Designing a minibinder against a DUF6968 domain-containing protein

Target sequence: MQADRLGKPLFTRTYHYGDGRKLVVRIWNPNKTQAPMFCWYQMGDGSLQRVPGVDPLGALFTAMRAIEMHLSYIRKNTDKELHWKGALPEGELGLPTFYPNDEKKD

Starting binder sequence: MMRELLKEIGADIDENELNEDEIHTVIPAAVFYRAGRGEEFLKYAPEMVPNPTPKQKQIIEALRKKLAQ

The predicted pose of the binder on its target:
Amino acid sequence: MQADRLGKPLFTRTYHYGDGRKLVVRIWNPNKTQAPMFCWYQMGDGSLQRVPGVDPLGALFTAMRAIEMHLSYIRKNTDKELHWKGALPEGELGLPTFYPNDEKKD
Amino acid sequence: MMRELLKEIGADIDENELNEDEIHTVIPAAVFYRAGRGEEFLKYAPEMVPNPTPKQKQIIEALRKKLAQ
Repeated sequence: MQADRLGKPLFTRTYHYGDGRKLVVRIWNPNKTQAPMFCWYQMGDGSLQRVPGVDPLGALFTAMRAIEMHLSYIRKNTDKELHWKGALPEGELGLPTFYPNDEKKD
Repeated sequence: MMRELLKEIGADIDENELNEDEIHTVIPAAVFYRAGRGEEFLKYAPEMVPNPTPKQKQIIEALRKKLAQ
């Protein structure tokens, strides 16, 4: 499925590599029909992805955690210096993490 | 970190052999499992992944086995 068939993304965010290349993350409005609710998202030029949720907010939240984990995976497994220029504090990816503070394990 | 998610759901897969689609199957499986809602993920898996790769099937079946314990 092509991303343009989903219409306009609800949210976008741009991440940068150390060499200046961009990774644009796109998230679409969750489907508001009966369960399962799906939130569609895309990592750069990658495949369209979707995650289920019991409600639209749950699907959206899970999508954000999935994106964060993939970004963290890229950052850990490459030396491409992936970052978000809007970070506060500096260095964070700005999305909810899958591992809360008491479960910070590689 | 992907290695830990695979271990938690009982999937015996090398994290370096996962493609993007497979990564985005492991993550929600682990999220639902940790929330105590693994059966709910299994209910929606056919719609989420209608044409699963062999590794996606392995991920889904691993979670099913984990929950049956």

All structures and binding effects here are predictions from evaluating computer-modelled interfaces, not measurements.

Step 1. Problem: What does V31A, in the binder's second helix, do to the starting design? Solution: The variant is predicted to bind more weakly. V31 rests against target T62 and F98, whereas with alanine the complex cannot be modelled with confidence. Losing valine's branches probably leaves too little nonpolar surface here. The starting design remains the incumbent, the best design so far.

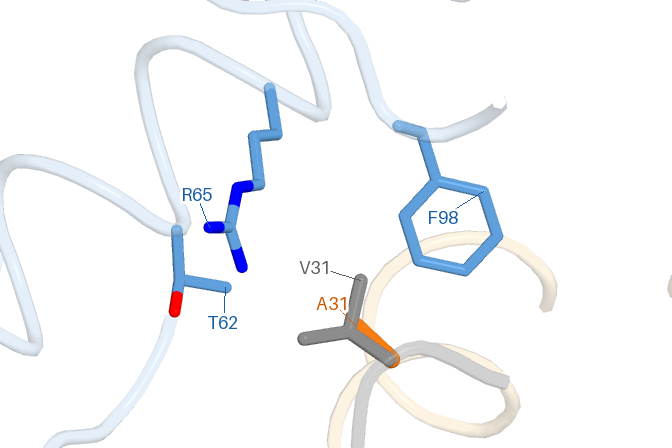
V31A near target T62, R65 and F98, with the old side chain gray, the new one orange and target residues blue. Only one of the repeated predictions is pictured each time, with dashes for its possible hydrogen bonds; the text counts only contacts that most of the models share.

Step 2. Problem: How does the pair E20Q/V31I, both in helix 2, compare? Solution: It is predicted to bind more tightly and becomes the incumbent. Binder Q20 lies against target H70 as glutamate did, and I31 keeps valine's partners, target T62 and F98. Binder M1 trades target Y99 for Y73. Removing a charge or filling a little more space could each help, but neither edit can be credited alone.

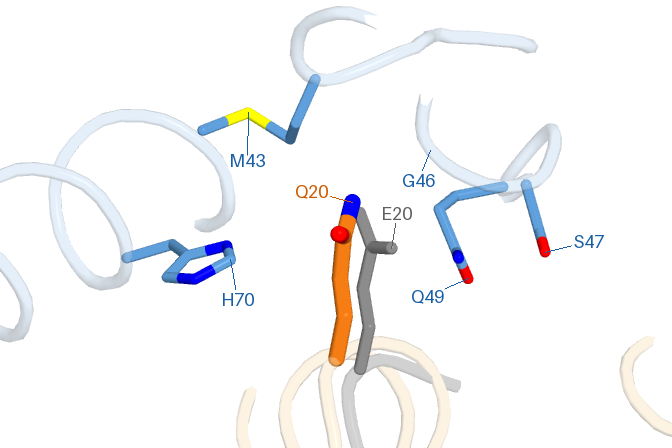
E20Q with target M43, G46, S47, Q49 and H70.

Step 3. Problem: Does E15D, which shortens an acidic side chain in a binder loop, matter? Solution: Predicted binding is essentially unchanged, so the edit is not kept. Both residues hydrogen-bond to target Y73 through their own backbone, which may explain why the shorter side chain makes so little difference.

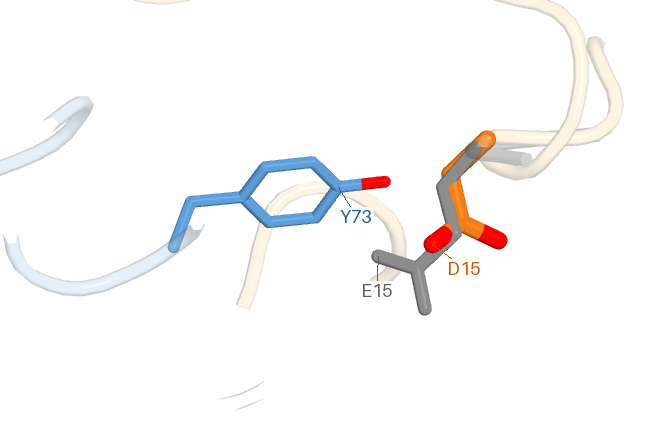
E15D beside target Y73.

Step 4. Problem: What follows from H24F/E47K, in binder helices 2 and 3? Solution: This variant is predicted to bind much more weakly and is dropped. In the incumbent, H24 hydrogen-bonds to target Y41 and H70 while nestling against M43 and Q49. Binder E47 touches target F38 and makes a backbone hydrogen bond to R50. The variant has no reliable modelled placement. Phenylalanine cannot supply histidine's hydrogen bonds, and lysine brings positive charge near target R50, so either edit may be responsible.

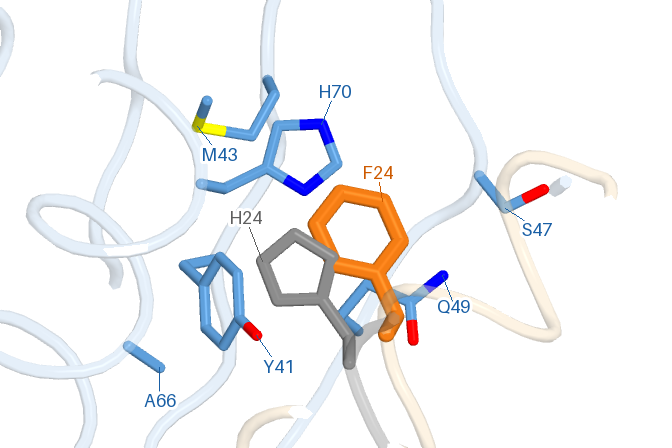
H24F among target Y41, M43, Q49, A66 and H70.

Step 5. Problem: What happens when I31W puts a large aromatic group on helix 2? Solution: The design is predicted to bind far more weakly, and I31 stays. Tryptophan retains target F98 but exchanges T62 for R65, while binder R34 loses its own contact with F98. The ring is probably too bulky to sit where isoleucine does.

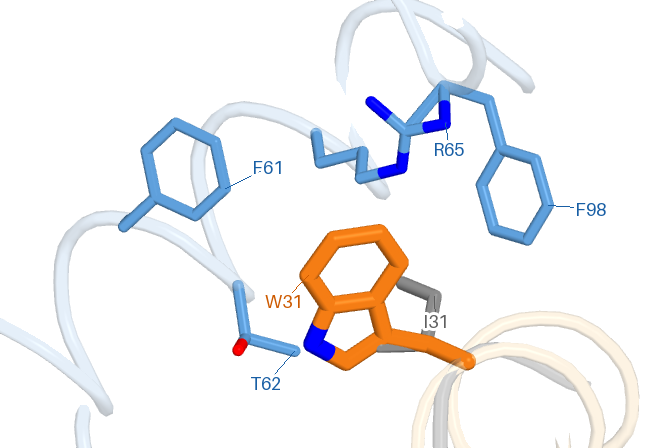
I31W with target F61, T62, R65 and F98.

Step 6. Problem: How does Y44K, in binder helix 3, fare? Solution: It is predicted to bind about as tightly as the incumbent and is not adopted. Tyrosine leans on target P36, and lysine reaches F38 and P52 as well. Its long carbon chain may stand in for the ring, though the wider contact brings no clear gain.

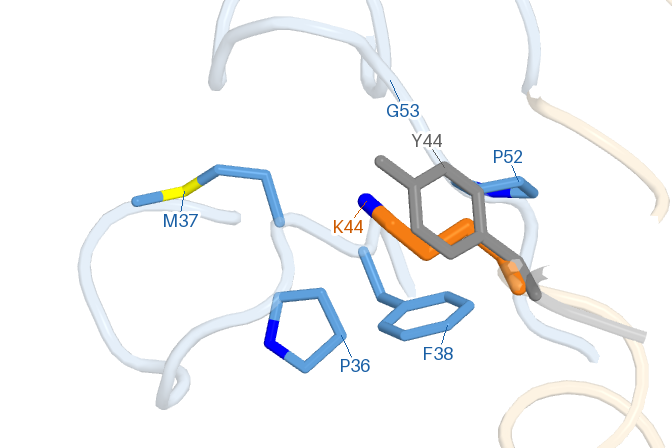
Y44K near target P36, F38 and P52.

Step 7. Problem: What is the effect of H24I/E47Y? Solution: Much weaker binding is predicted, and the incumbent stands. No trustworthy arrangement of the complex emerges. Isoleucine cannot replace the hydrogen bonds from binder H24 to target Y41 and H70, and tyrosine removes the binder's negative charge near target R50. As in step 4, both positions change together, so their effects cannot be separated.

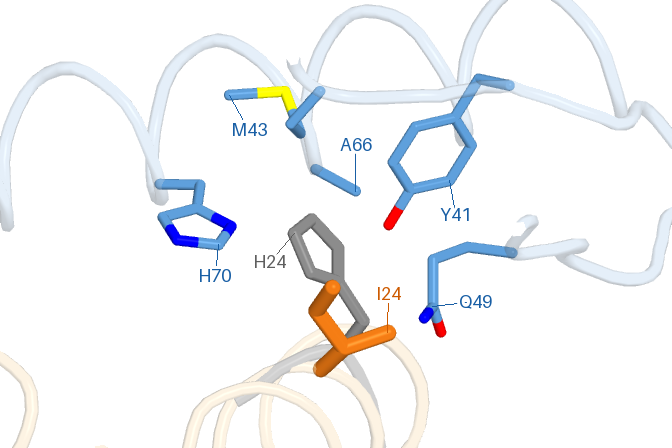
H24I among target Y41, M43, Q49, A66 and H70.

Step 8. Problem: What comes of E15M/R37L, which makes a loop residue and a helix 3 residue nonpolar? Solution: The pair is predicted to bind more weakly and is set aside. Binder M15 only brushes target Y73 and N77, without the backbone hydrogen bond that E15 makes to Y73. Binder R37 grazes target V54, whereas leucine finds no lasting partner. A polar contact thus seems to be given up for little nonpolar packing.

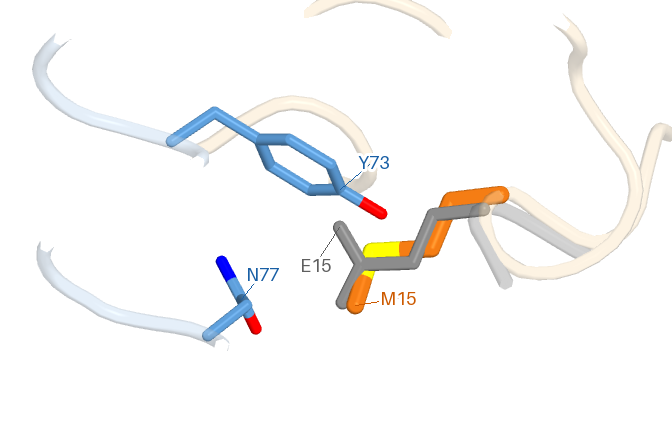
E15M beside target Y73 and N77.

Step 9. Problem: How does the binder respond to L5R/F32A, in helices 1 and 2? Solution: It is predicted to bind much more weakly, so neither edit is kept. R5 preserves leucine's contact with target M69 and adds F98, but A32 no longer reaches target P52, against which phenylalanine sits. Elsewhere, binder R37 settles against target V54 and binder M1 leaves target S72. Either the lost ring or a charge among nonpolar neighbours could account for the decline.

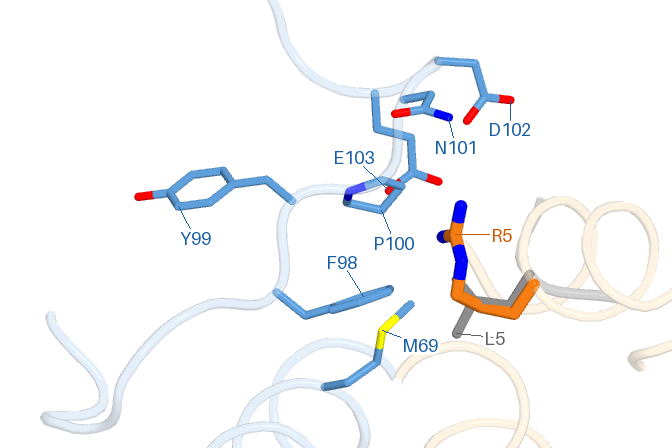
L5R with target M69, F98, Y99, D102 and E103.

Step 10. Problem: Where does E8M/I31T, also in helices 1 and 2, leave the design? Solution: It is predicted to bind far more weakly and is discarded. Binder M8 reaches target F98, where glutamate has no consistent contact. However, T31 merely skims target T62, R65 and F98, and binder M1 and M2 lose target Y73, while binder I23 loses target H70. Threonine is smaller and more polar than isoleucine and plausibly packs less well, although E8M may contribute.

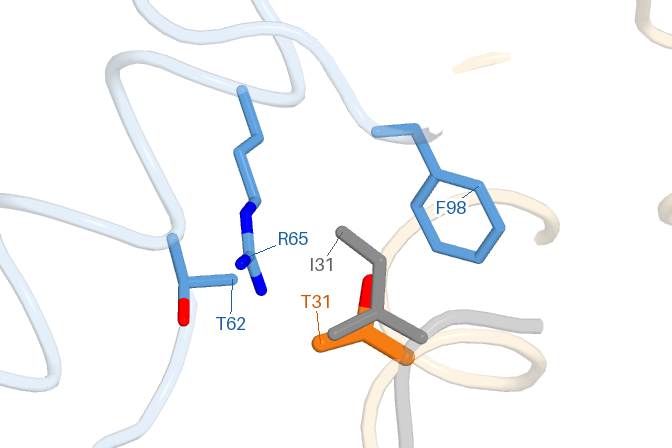
I31T near target T62, R65 and F98.

Step 11. Problem: What does I31K do on its own? Solution: The prediction is much weaker binding, so I31 is retained. Isoleucine lies against target T62 and F98, but with lysine the binder's position becomes uncertain. A positive charge probably suits this partly nonpolar patch poorly, especially with target R65 nearby.

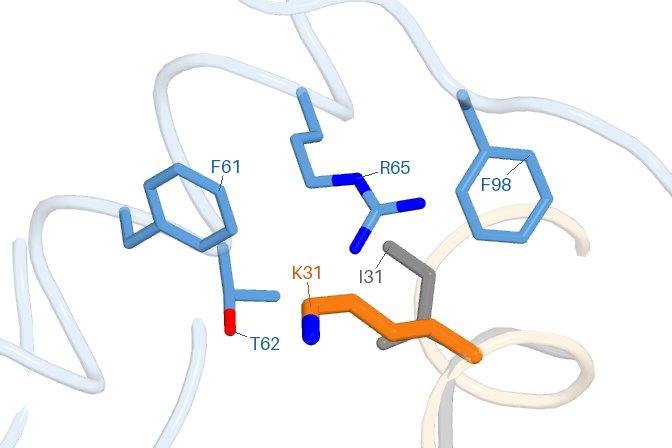
I31K with target F61, T62, R65 and F98.

Step 12. Problem: What does P28K, within helix 2, do? Solution: This design is predicted to bind much more tightly and becomes the incumbent, carrying E20Q/V31I with it. Lysine keeps proline's contact with target V51 and adds a hydrogen bond to Q49. The binder also shifts: its D21 switches from target Q49 to the backbone of S47, its I31 gains target A66 and M69, and its Q20 leaves target H70. Lysine's carbon chain and charged tip appear well matched to neighbouring V51 and Q49 on the target strand. Removing proline may also let the helix adopt a better shape.

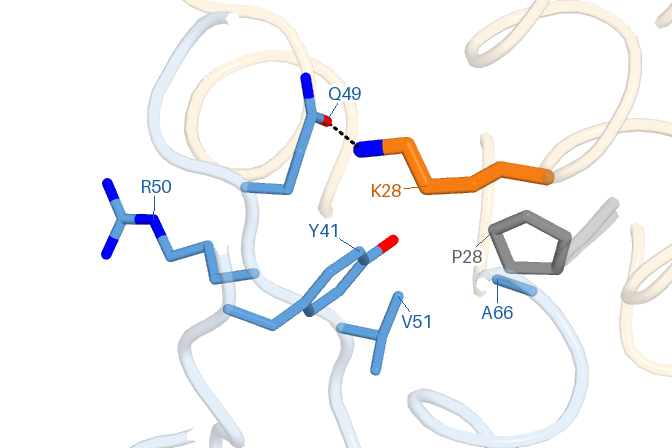
P28K with target Y41, Q49, R50, V51 and A66.

Step 13. Problem: How does R34Y, further along helix 2, compare with the new incumbent? Solution: It is predicted to bind much more weakly and is not carried forward. Arginine only grazes target M69 and D102, while tyrosine lies against F98 and Y99. Meanwhile, binder D21 returns from the target S47 backbone to Q49, binder H24 loses target A66, and binder F32 loses target V51. The new aromatic contacts may come at the cost of the fit reached in step 12.

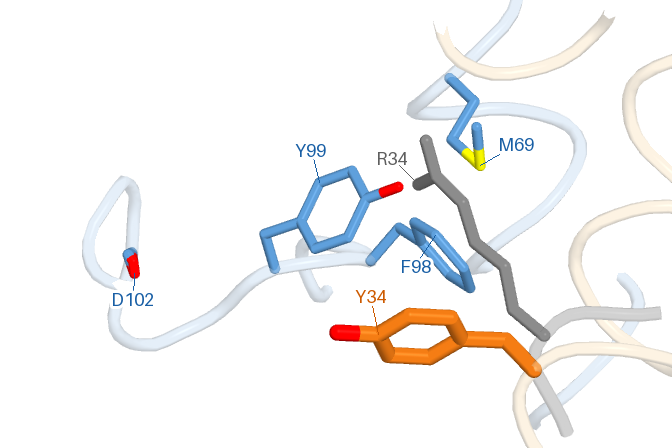
R34Y near target M69, F98, Y99 and D102.

Step 14. Problem: What about E15W in the binder loop? Solution: Weaker binding is predicted, and E15 stays. Glutamate now makes only glancing contact with target Y73, and tryptophan does little more with Y73 and N77. Binder D21, H24 and F32 lose the same contacts as in step 13. The local contacts do not explain the result, though the edit may disturb how the binder sits.

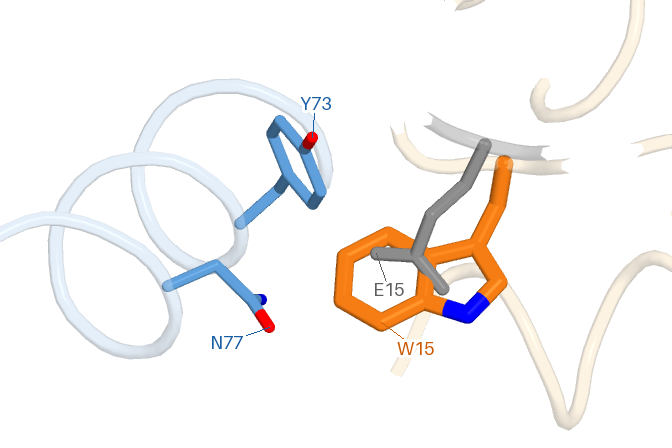
E15W beside target Y73 and N77.

Step 15. Problem: What results from I27M/R37L, in helices 2 and 3? Solution: The variant is predicted to bind far more weakly, leaving the incumbent in place. Binder M27 adds target Y73 to isoleucine's partners, M69 and H70. In the incumbent, binder R37 hydrogen-bonds to target T62 and the P52 backbone, which leucine's side chain cannot do. Binder H24 also loses target Y41, and binder D21 loses the target S47 backbone. These missing hydrogen bonds are a likely cause, but neither edit is tested alone.

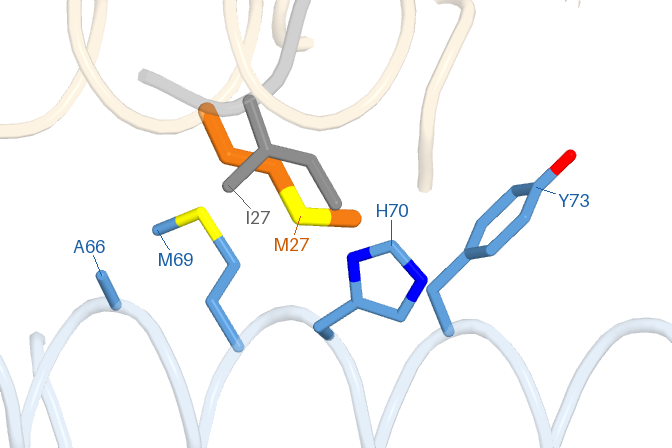
I27M with target A66, M69, H70 and Y73.

Step 16. Problem: How does D21H/I31A, both in helix 2, turn out? Solution: This pair is predicted to bind much more weakly and is not kept. Binder H21 still hydrogen-bonds to target S47 but lacks aspartate's bond to its backbone. Binder A31 touches target M69 and F98, giving up isoleucine's contacts with R65 and A66, and binder H24 loses target Y41. The result agrees with alanine being too small in step 1, although D21H may share responsibility.

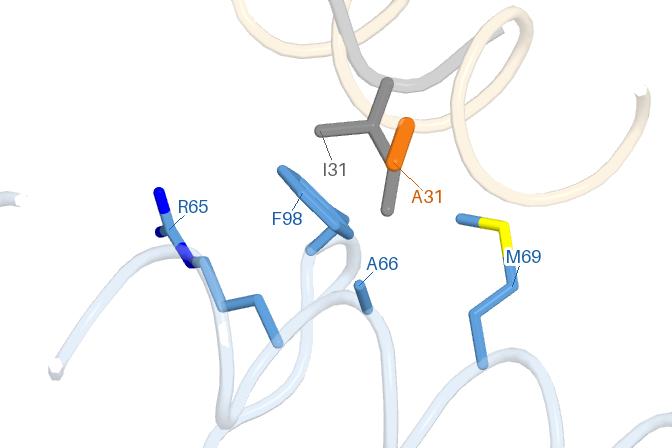
I31A near target R65, A66, M69 and F98.

The best design overall comes from step 12 and carries E20Q/P28K/V31I. Its interface is modelled with confidence, and it is predicted to bind much more tightly than the starting design.

Final binder sequence: MMRELLKEIGADIDENELNQDEIHTVIKAAIFYRAGRGEEFLKYAPEMVPNPTPKQKQIIEALRKKLAQ

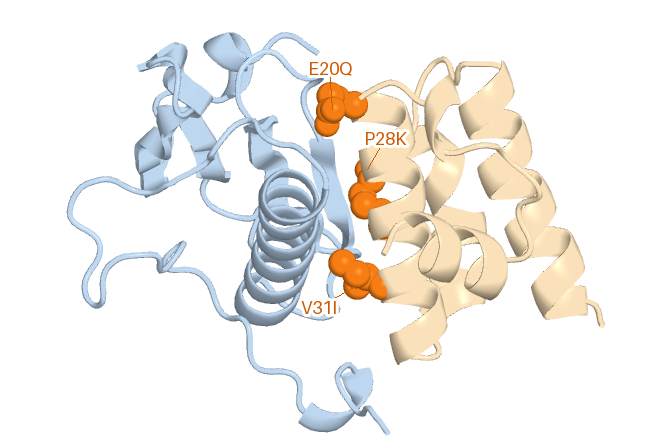
The final complex, with the target pale blue, the binder pale orange and side chains that differ from the start as orange spheres.

For this target, the predictions favor a binder whose second helix combines nonpolar packing with well-placed hydrogen bonds. The clearest preferences are lysine over proline at binder position 28, facing target Q49 and V51, and a medium-sized, branched, nonpolar residue at 31, where isoleucine meets target R65, A66 and M69. Small, bulky or charged replacements at 31 are best avoided.

With less certainty, because the evidence comes from paired edits, the predictions favor keeping binder H24 for hydrogen bonds to target Y41 and H70, D21 for target S47, R37 for target T62 and the P52 backbone, and E47 beside target R50. The same caution applies to nonpolar binder L5 and I27 against target M69, and F32 against target V51 and P52.

Binder position 44 tolerates tyrosine or lysine, and 15 tolerates either acidic residue. The predictions disfavor tryptophan at 15 and tyrosine at 34, where added bulk coincides with lost contacts elsewhere on helix 2.